# Side-chain changes in a minibinder directed at a thiol:disulfide interchange protein

The target is a thiol:disulfide interchange protein from Betaproteobacteria, and its sequence here may represent a single domain.

Target sequence: MTLLMRFLSSLLFVAFIGSTASYADELQSGRDYSMIDQPLAVPKDKIEVVEFFSYGCPHCNDFHPVLDAWAAKLPKDVTLRRVPVSFNRPSWARLSRVYFTLDAMGDLPRLNGAVFKALHEDRINFNSDEVVIDWAVKNGLDGKKFGAMLSSFSIQSMVPRADQESASAHIQGVPSLVVDGKYLLNNESAANFGDLLKHVDSLVAKARAERKRKTK

The site considered lies around the target's two-cysteine motif and spans neighbouring helices and loops, which present aromatic, proline, polar and charged side chains. The binder is a minibinder of 90 residues whose starting form cannot be placed reliably on the target.

Starting binder sequence: MSEEMKRLIEQYKRDAKNLYKNLLFSLNYGRKNEAWWILADKGQQKFALDDFDLIKEEYKKKLKDYPEAFDELERIKNKYKGELKKELAK

This is the structural model for those sequences.
Amino acid sequence: MTLLMRFLSSLLFVAFIGSTASYADELQSGRDYSMIDQPLAVPKDKIEVVEFFSYGCPHCNDFHPVLDAWAAKLPKDVTLRRVPVSFNRPSWARLSRVYFTLDAMGDLPRLNGAVFKALHEDRINFNSDEVVIDWAVKNGLDGKKFGAMLSSFSIQSMVPRADQESASAHIQGVPSLVVDGKYLLNNESAANFGDLLKHVDSLVAKARAERKRKTK
Amino acid sequence: MSEEMKRLIEQYKRDAKNLYKNLLFSLNYGRKNEAWWILADKGQQKFALDDFDLIKEEYKKKLKDYPEAFDELERIKNKYKGELKKELAK
């Protein structure tokens, strides 16, 4: 009896200490993020946050303004890269080509939000390259140049490479965030997008500390 | 049935099945998690259904020399579109 009561008291005390440690804002593997077994390639001199997304995803549509505001405040040693994914959907593969084409033309800062608006507010169905080119012209792009790039081998080859990168990270849904090529955020542990980005900030700080130890 | 035609039909069946499985996963995941599901919006549901037609048209082009395959492509497309429509109605 006495030993069992002492054993139960010790279990309760350990559980309470564990709960108190959680209030120190430290993220937990398996709850707040998972590890990518084969880390993605990362830059040597920056901590890279990768967003896997699709223009076709309503949650990505809701997320992009919040992510843009967060990205505008990044310190010099942190960068954001976006990677479009298709999940074997022909319509989303076309949207990945749209992303890469706008990026290659230097028009992403102006038009990234306009693509989301076209799909989710204006209900334009990007189910052919002709419809996409017409949209691009209406948004001030050279239709001949845009169309040639959209169908180019260079742009088309980026789609399967992006999809392979997402598969290597074990991306099962979008939006998904990876920190330093190895920390995959668990969206379900965050209350909202703002909270999710606080989790990203914590993993960036963790990665920064790890890189300092490895450099000497 | 030629070996090329058989191979392309089997490849189409796998692609259509995988598309259906990915969309069903997205639908079920979204229903469980409220805020994260892709197919909550009717516009996105239409895009998802239309993707089966897009895959079918790709394979129709690959099988242009085998028009006898077209009824099978249509039947498989309608199977998975029908199944997804049933799941969306729940």

Each candidate is made from, and compared with, the best design so far, called the parent. All structures and effects described here are computed, and none rests on a measurement.

## 1. L19S and A48Q

Against the target, the L19S and A48Q candidate is predicted to perform worse than the parent. Binder helix 1 loses a hydrophobic side chain and helix 2 gains a polar one. Neither design has a dependable pose, so contacts cannot explain the difference.

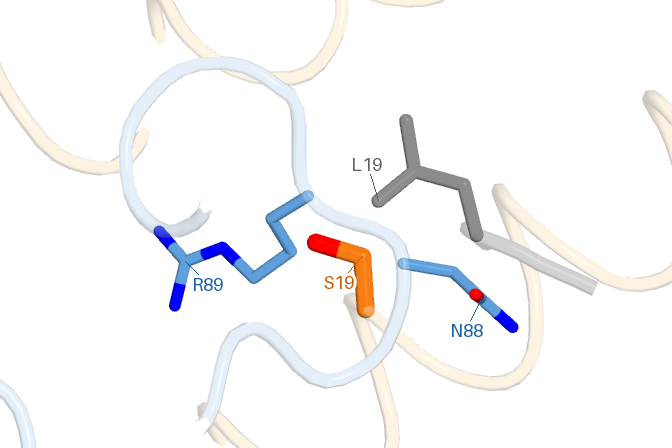
L19S near target N88 and R89, with the old side chain in gray, the new one in orange and target residues in blue. Each close-up shows one of several predicted models, with close polar atoms joined by dashes; the description keeps to bonds found in a majority of the models.

## 2. S26L

What S26L produces is weaker predicted binding. A small hydroxyl-bearing residue in helix 1 becomes larger and hydrophobic, but the binder's placement remains uncertain, leaving the cause open.

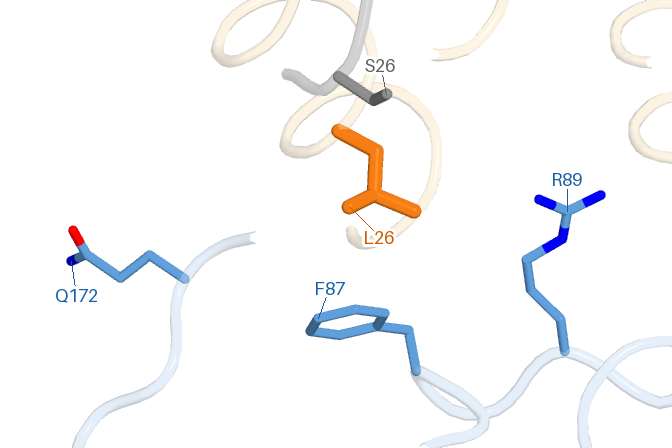
S26L with target F87, R89 and Q172.

## 3. Y29K and D51H

The Y29K and D51H candidate is compared with the parent, and its modelled binding is judged worse. Helix 1 trades an aromatic ring for a positive charge, while helix 2 loses a negative one. No reliable pose emerges, and the two effects cannot be separated.

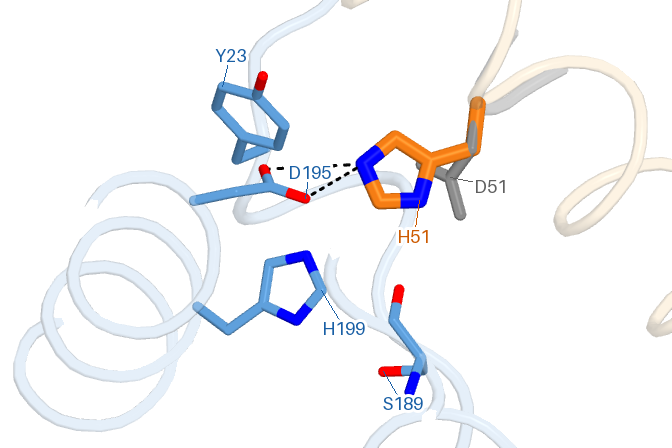
D51H with target Y23, S189, D195 and H199, the parent being overlaid on the new pose.

## 4. D51W

The complex with the binder bearing D51W is expected to be looser than the parent's. A bulky indole replaces the carboxylate in helix 2, with no trustworthy contacts to interpret for either.

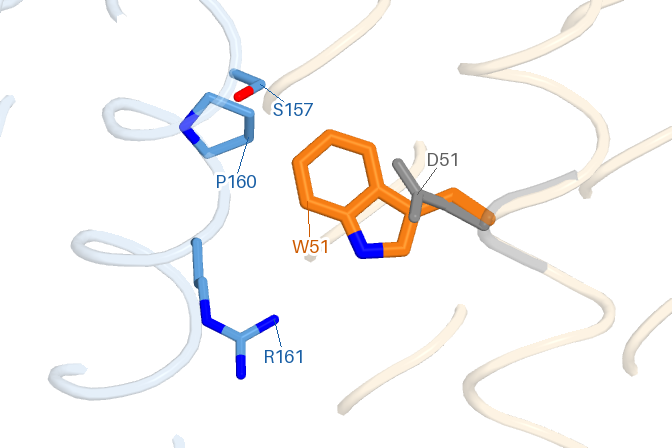
D51W with target S157, P160 and R161, the parent being overlaid on the new pose.

## 5. D50G

The D50G candidate performs worse than the parent in the prediction. Glycine removes a charge and may destabilise helix 2, although this is an inference from general chemistry, since the binding geometry is unresolved.

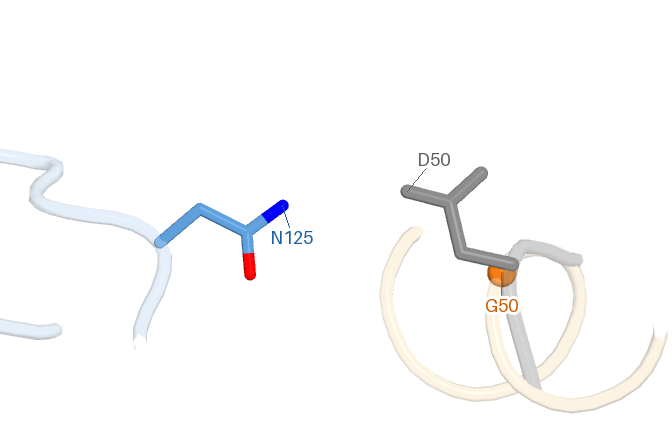
D50G with target N125.

## 6. Q44N and L54F

Together, Q44N and L54F produce weaker computed binding. Both lie in helix 2, where one shortens an amide side chain and the other enlarges a hydrophobic one. The pose is again uncertain, and neither change can be singled out.

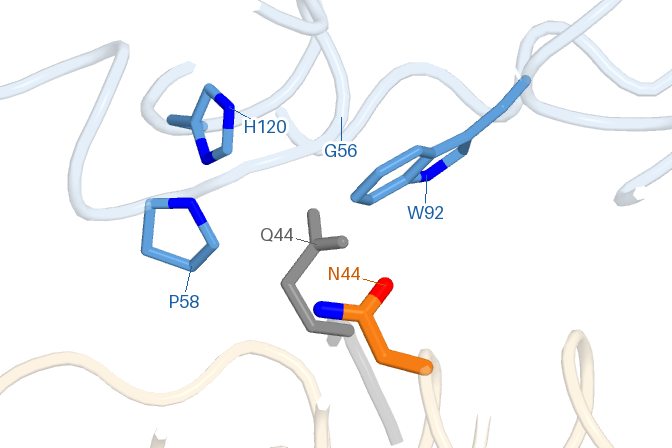
Q44N with target G56, P58, W92 and H120.

## 7. D51Y

Set against the parent, the D51Y candidate is judged worse in predicted binding. Tyrosine, like tryptophan and histidine before it, puts a ring in place of a small acid. Binder position 51 may therefore favor negative charge or compactness, though no settled pose shows why.

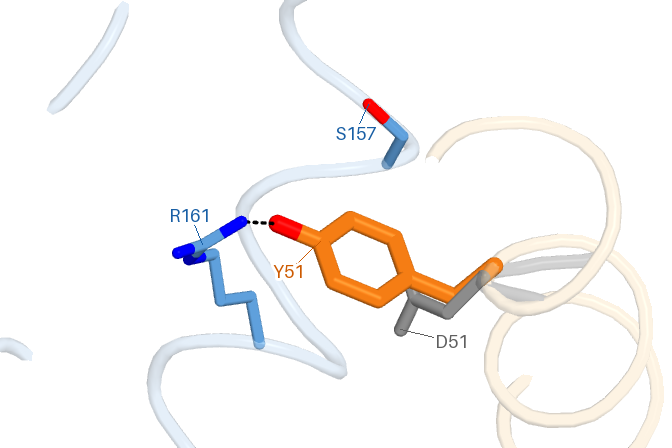
D51Y with target S157 and R161, the parent being overlaid on the new pose.

## 8. F25Q

With F25Q, the complex is predicted to be tighter than with the parent. The binder can now be placed with confidence, and its Q25, in helix 1, grazes target Q172. An amide plausibly suits this polar neighbour better than a phenyl ring does, although so light a contact is only a partial explanation. F25Q is carried forward.

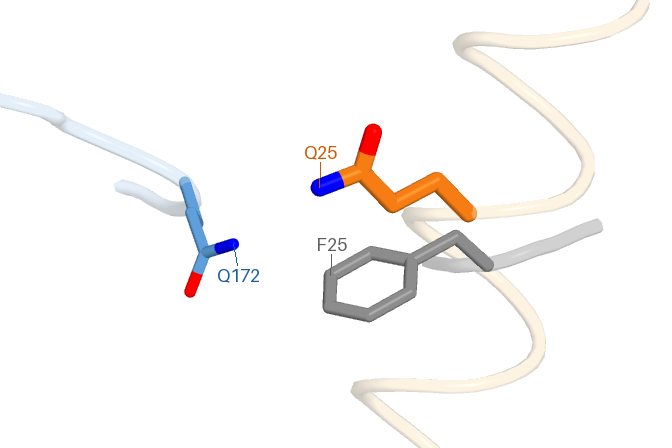
F25Q with target Q172.

## 9. N22G

Against the target, the N22G candidate is modelled to perform better than the parent. Binder N22, in helix 1, brushes target F87 and N88, whereas glycine makes no persistent contact. Elsewhere, binder I38 comes to rest against target P58. Removing the side chain may let the two surfaces settle together, and N22G is retained.

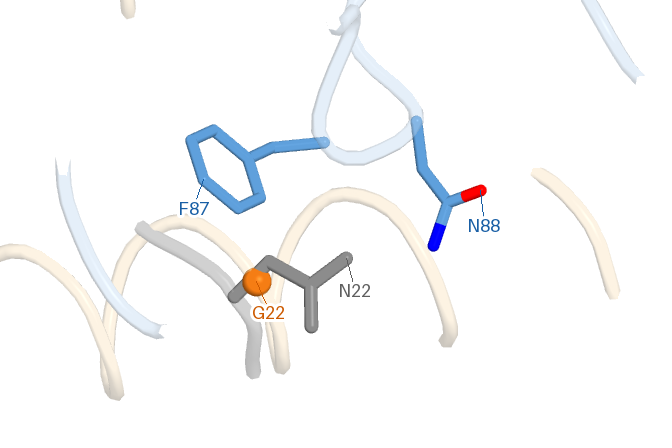
N22G with target F87 and N88.

## 10. L19F

What L19F produces is far weaker predicted binding. In the parent, L19 of helix 1 lies against target R89 and P90; with phenylalanine, the binder loses its defined placement. Leucine probably fits the arginine's aliphatic stem and the proline ring in a way that a larger, flat side chain cannot.

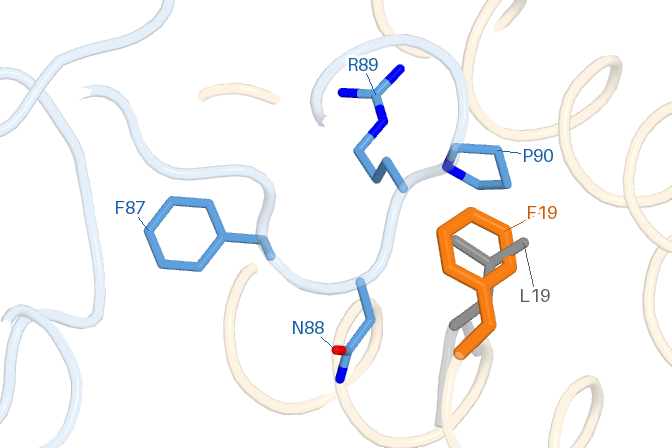
L19F with target F87, N88, R89 and P90.

## 11. Q25Y

The Q25Y candidate is assessed against the parent, and its computed binding is much worse. Binder Q25 lightly contacts target Q172, while the tyrosine variant has no reliable pose. This echoes the original phenylalanine and suggests that aromatic bulk is poorly accommodated here.

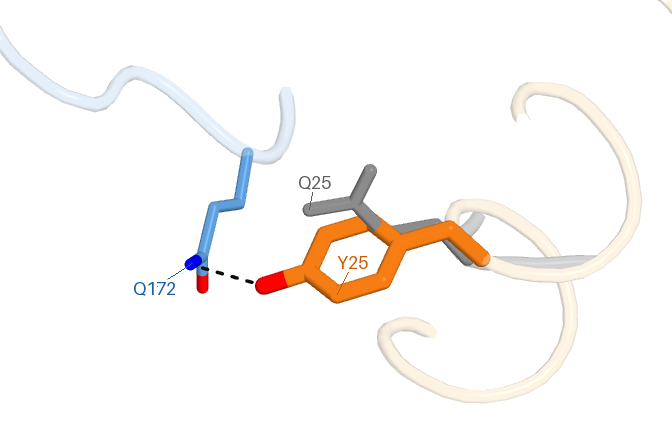
Q25Y with target Q172.

## 12. Q25L and A35H

The complex bearing Q25L and A35H is expected to be far looser than the parent's. Binder L25 loses the marginal contact with target Q172, while loop position 35 keeps its backbone hydrogen bond to target H59. These small differences do not account for so large a decline, and either change could be responsible.

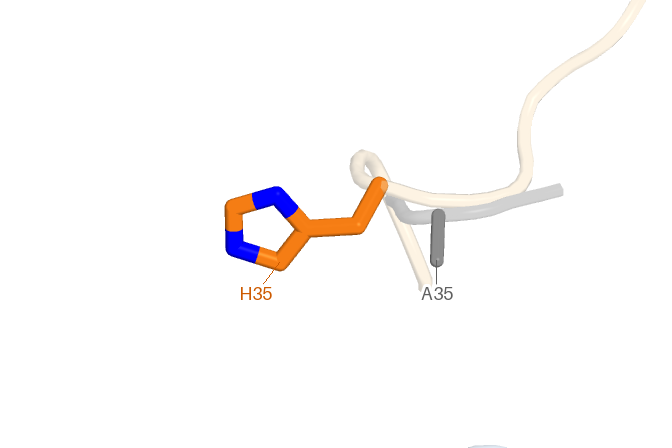
A35H, with no target residue near enough to be drawn.

## 13. S26L and F47E

The S26L and F47E candidate is predicted to perform far better than the parent. Binder S26 has no lasting contact, but L26 packs against target F87 and W92. In helix 2, binder F47 skims target R89 and N125, and E47 skims only R89, whose charge it complements.

The surrounding interface also shifts. Binder N18 gains packing and a backbone hydrogen bond with target N88, and binder Q25 meets target F87. Binder W37 loses its backbone hydrogen bond to target H59, and binder D51 its packing against target R89.

Burial of leucine against two aromatic rings is a plausible cause, but the changes are not separated here, and S26L alone is unfavorable in candidate 2. Any benefit from it may depend on E47 or on the inherited Q25 and G22. Both changes pass to the new parent.

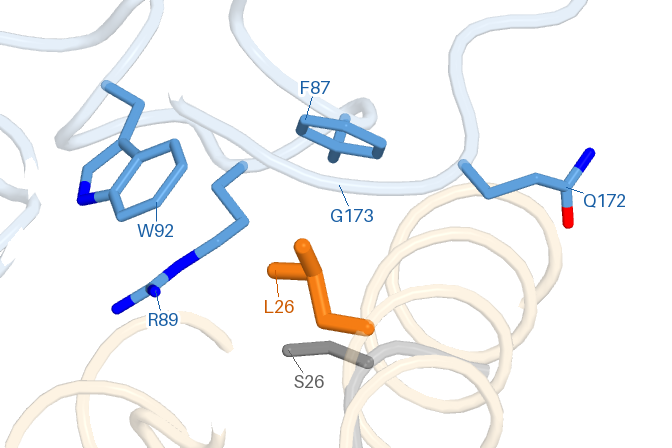
S26L with target F87, R89, W92, Q172 and G173.

## 14. L19K

L19K produces much weaker modelled binding. The leucine's packing against target R89 and P90 gives way to an uncertain pose. Lysine lacks leucine's branched shape, and its positive charge may also be repelled by the arginine.

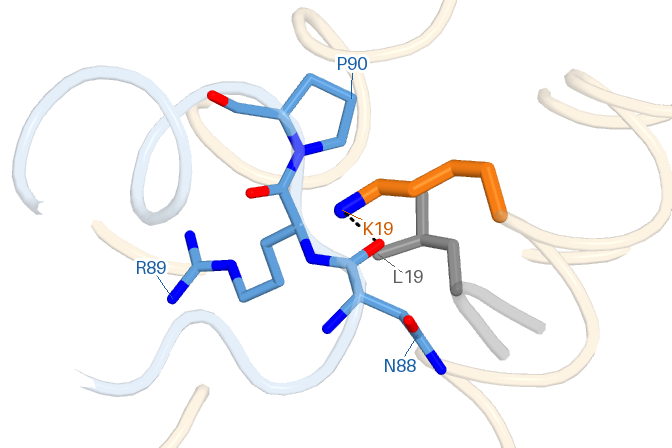
L19K with target N88, R89 and P90.

## 15. L26M and Q44E

Compared with the parent, the L26M and Q44E candidate is judged far worse in predicted binding. Binder M26 still meets target F87 and W92 and adds R89, while binder E44 stays against target P58. However, binder I38 no longer packs against target P58 and H59. Either the longer methionine or the new charge might displace this loop residue, so preserved local contacts need not mean a preserved interface.

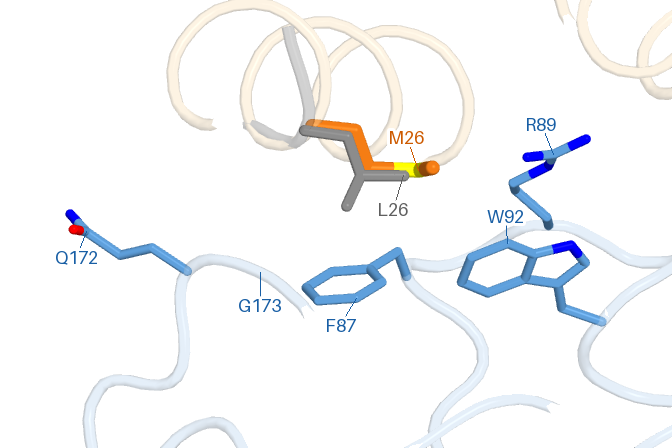
L26M with target F87, R89, W92, Q172 and G173.

## 16. L19Y

The complex with L19Y is computed to be far looser than the parent's. Tyrosine contacts target N88 and R89, giving up leucine's contact with P90. Binder N18 loses its packing against target N88, and binder Q25 loses both its packing against target Q172 and a hydrogen bond to the backbone of target I171. The larger ring appears to disturb the seating of helix 1.

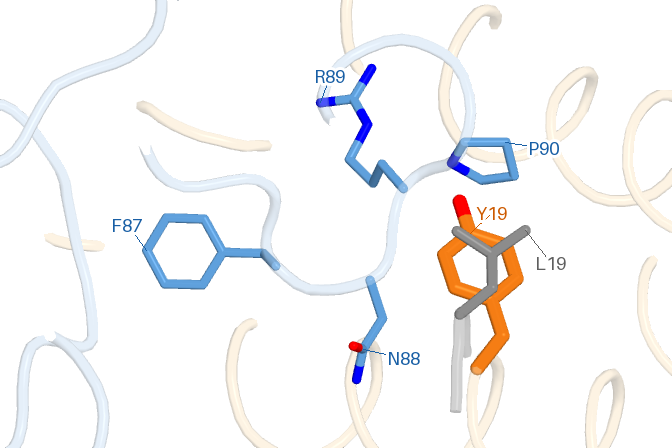
L19Y with target F87, N88, R89 and P90.

## 17. W36F and W37N

Against the target, the W36F and W37N candidate is predicted to perform better than the parent. In the binder's loop, F36 keeps the tryptophan's packing against target H59, P175, N187 and F193, although the backbone hydrogen bond to H59 disappears. Binder position 37 only grazes target H59, before and after. The smaller ring may fit more easily, or shedding a scarcely engaged tryptophan may help; the pair does not distinguish these possibilities. Both changes are kept.

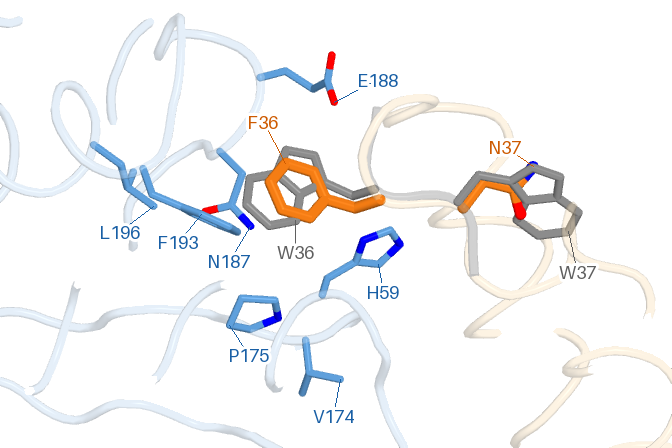
W36F and W37N with target H59, V174, P175, N187, E188, F193 and L196.

## 18. E34H

What E34H produces is essentially unaltered predicted binding. Binder E34, in the loop, has no stable contact, and histidine only just reaches target E188, consistent with a peripheral position. The parent stays in place.

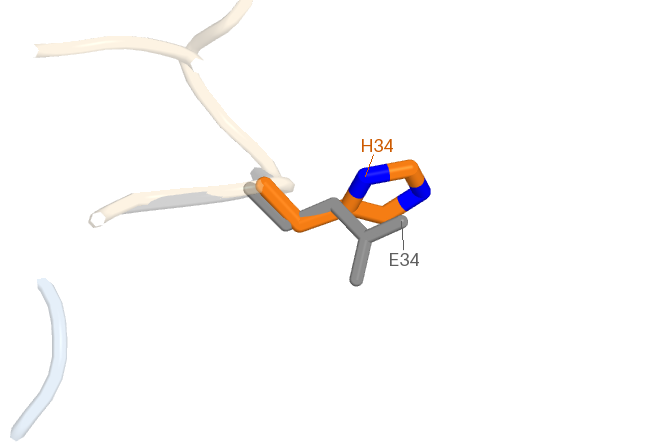
E34H, with no target residue near enough to be drawn.

## The final design and the target's preferences

The best design is candidate 17, which carries N22G, F25Q, S26L, W36F, W37N and F47E. Its predicted binding is far better than that of the start, and its interface is modelled with confidence.

Final binder sequence: MSEEMKRLIEQYKRDAKNLYKGLLQLLNYGRKNEAFNILADKGQQKEALDDFDLIKEEYKKKLKDYPEAFDELERIKNKYKGELKKELAK

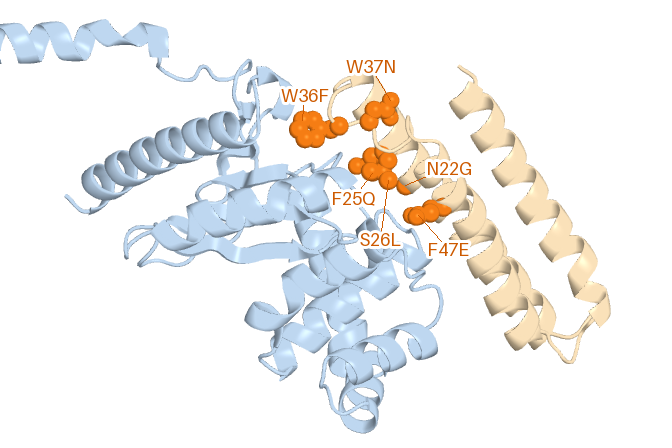
The final complex, with the target in pale blue, the binder in pale orange and side chains that differ from the start as orange spheres.

In binder helix 1, the predictions favor leucine at position 19, against target R89 and P90, and, in this background, at position 26, against target F87 and W92. Between them they favor glycine at 22 and glutamine at 25, which meets target F87 and Q172 and hydrogen-bonds to the I171 backbone. Binder N18 and L23 engage target N88 and R89 respectively, while binder Y29 lies against target Q172 and G173 and hydrogen-bonds to N187.

In the loop, the favored design has an aromatic F36 against target H59, P175, N187 and F193, an aliphatic I38 against target P58, H59 and W92, and a polar N33 beside target E188. In helix 2, it keeps a small acid, D51, which forms a salt bridge with target R89 and hydrogen bonds with target S91. Binder Q44 rests on target P58, and the hydrophobic L54 and I55 cover target P90. Several of these roles come from the model's contacts, without an isolating variant.

The predictions disfavor aromatic residues or lysine at binder position 19 and aromatic residues at 25. With less structural support, they also disfavor glycine at 50 and rings at 51. Overall, they favor closely fitting hydrophobic side chains and well-placed polar groups over added bulk.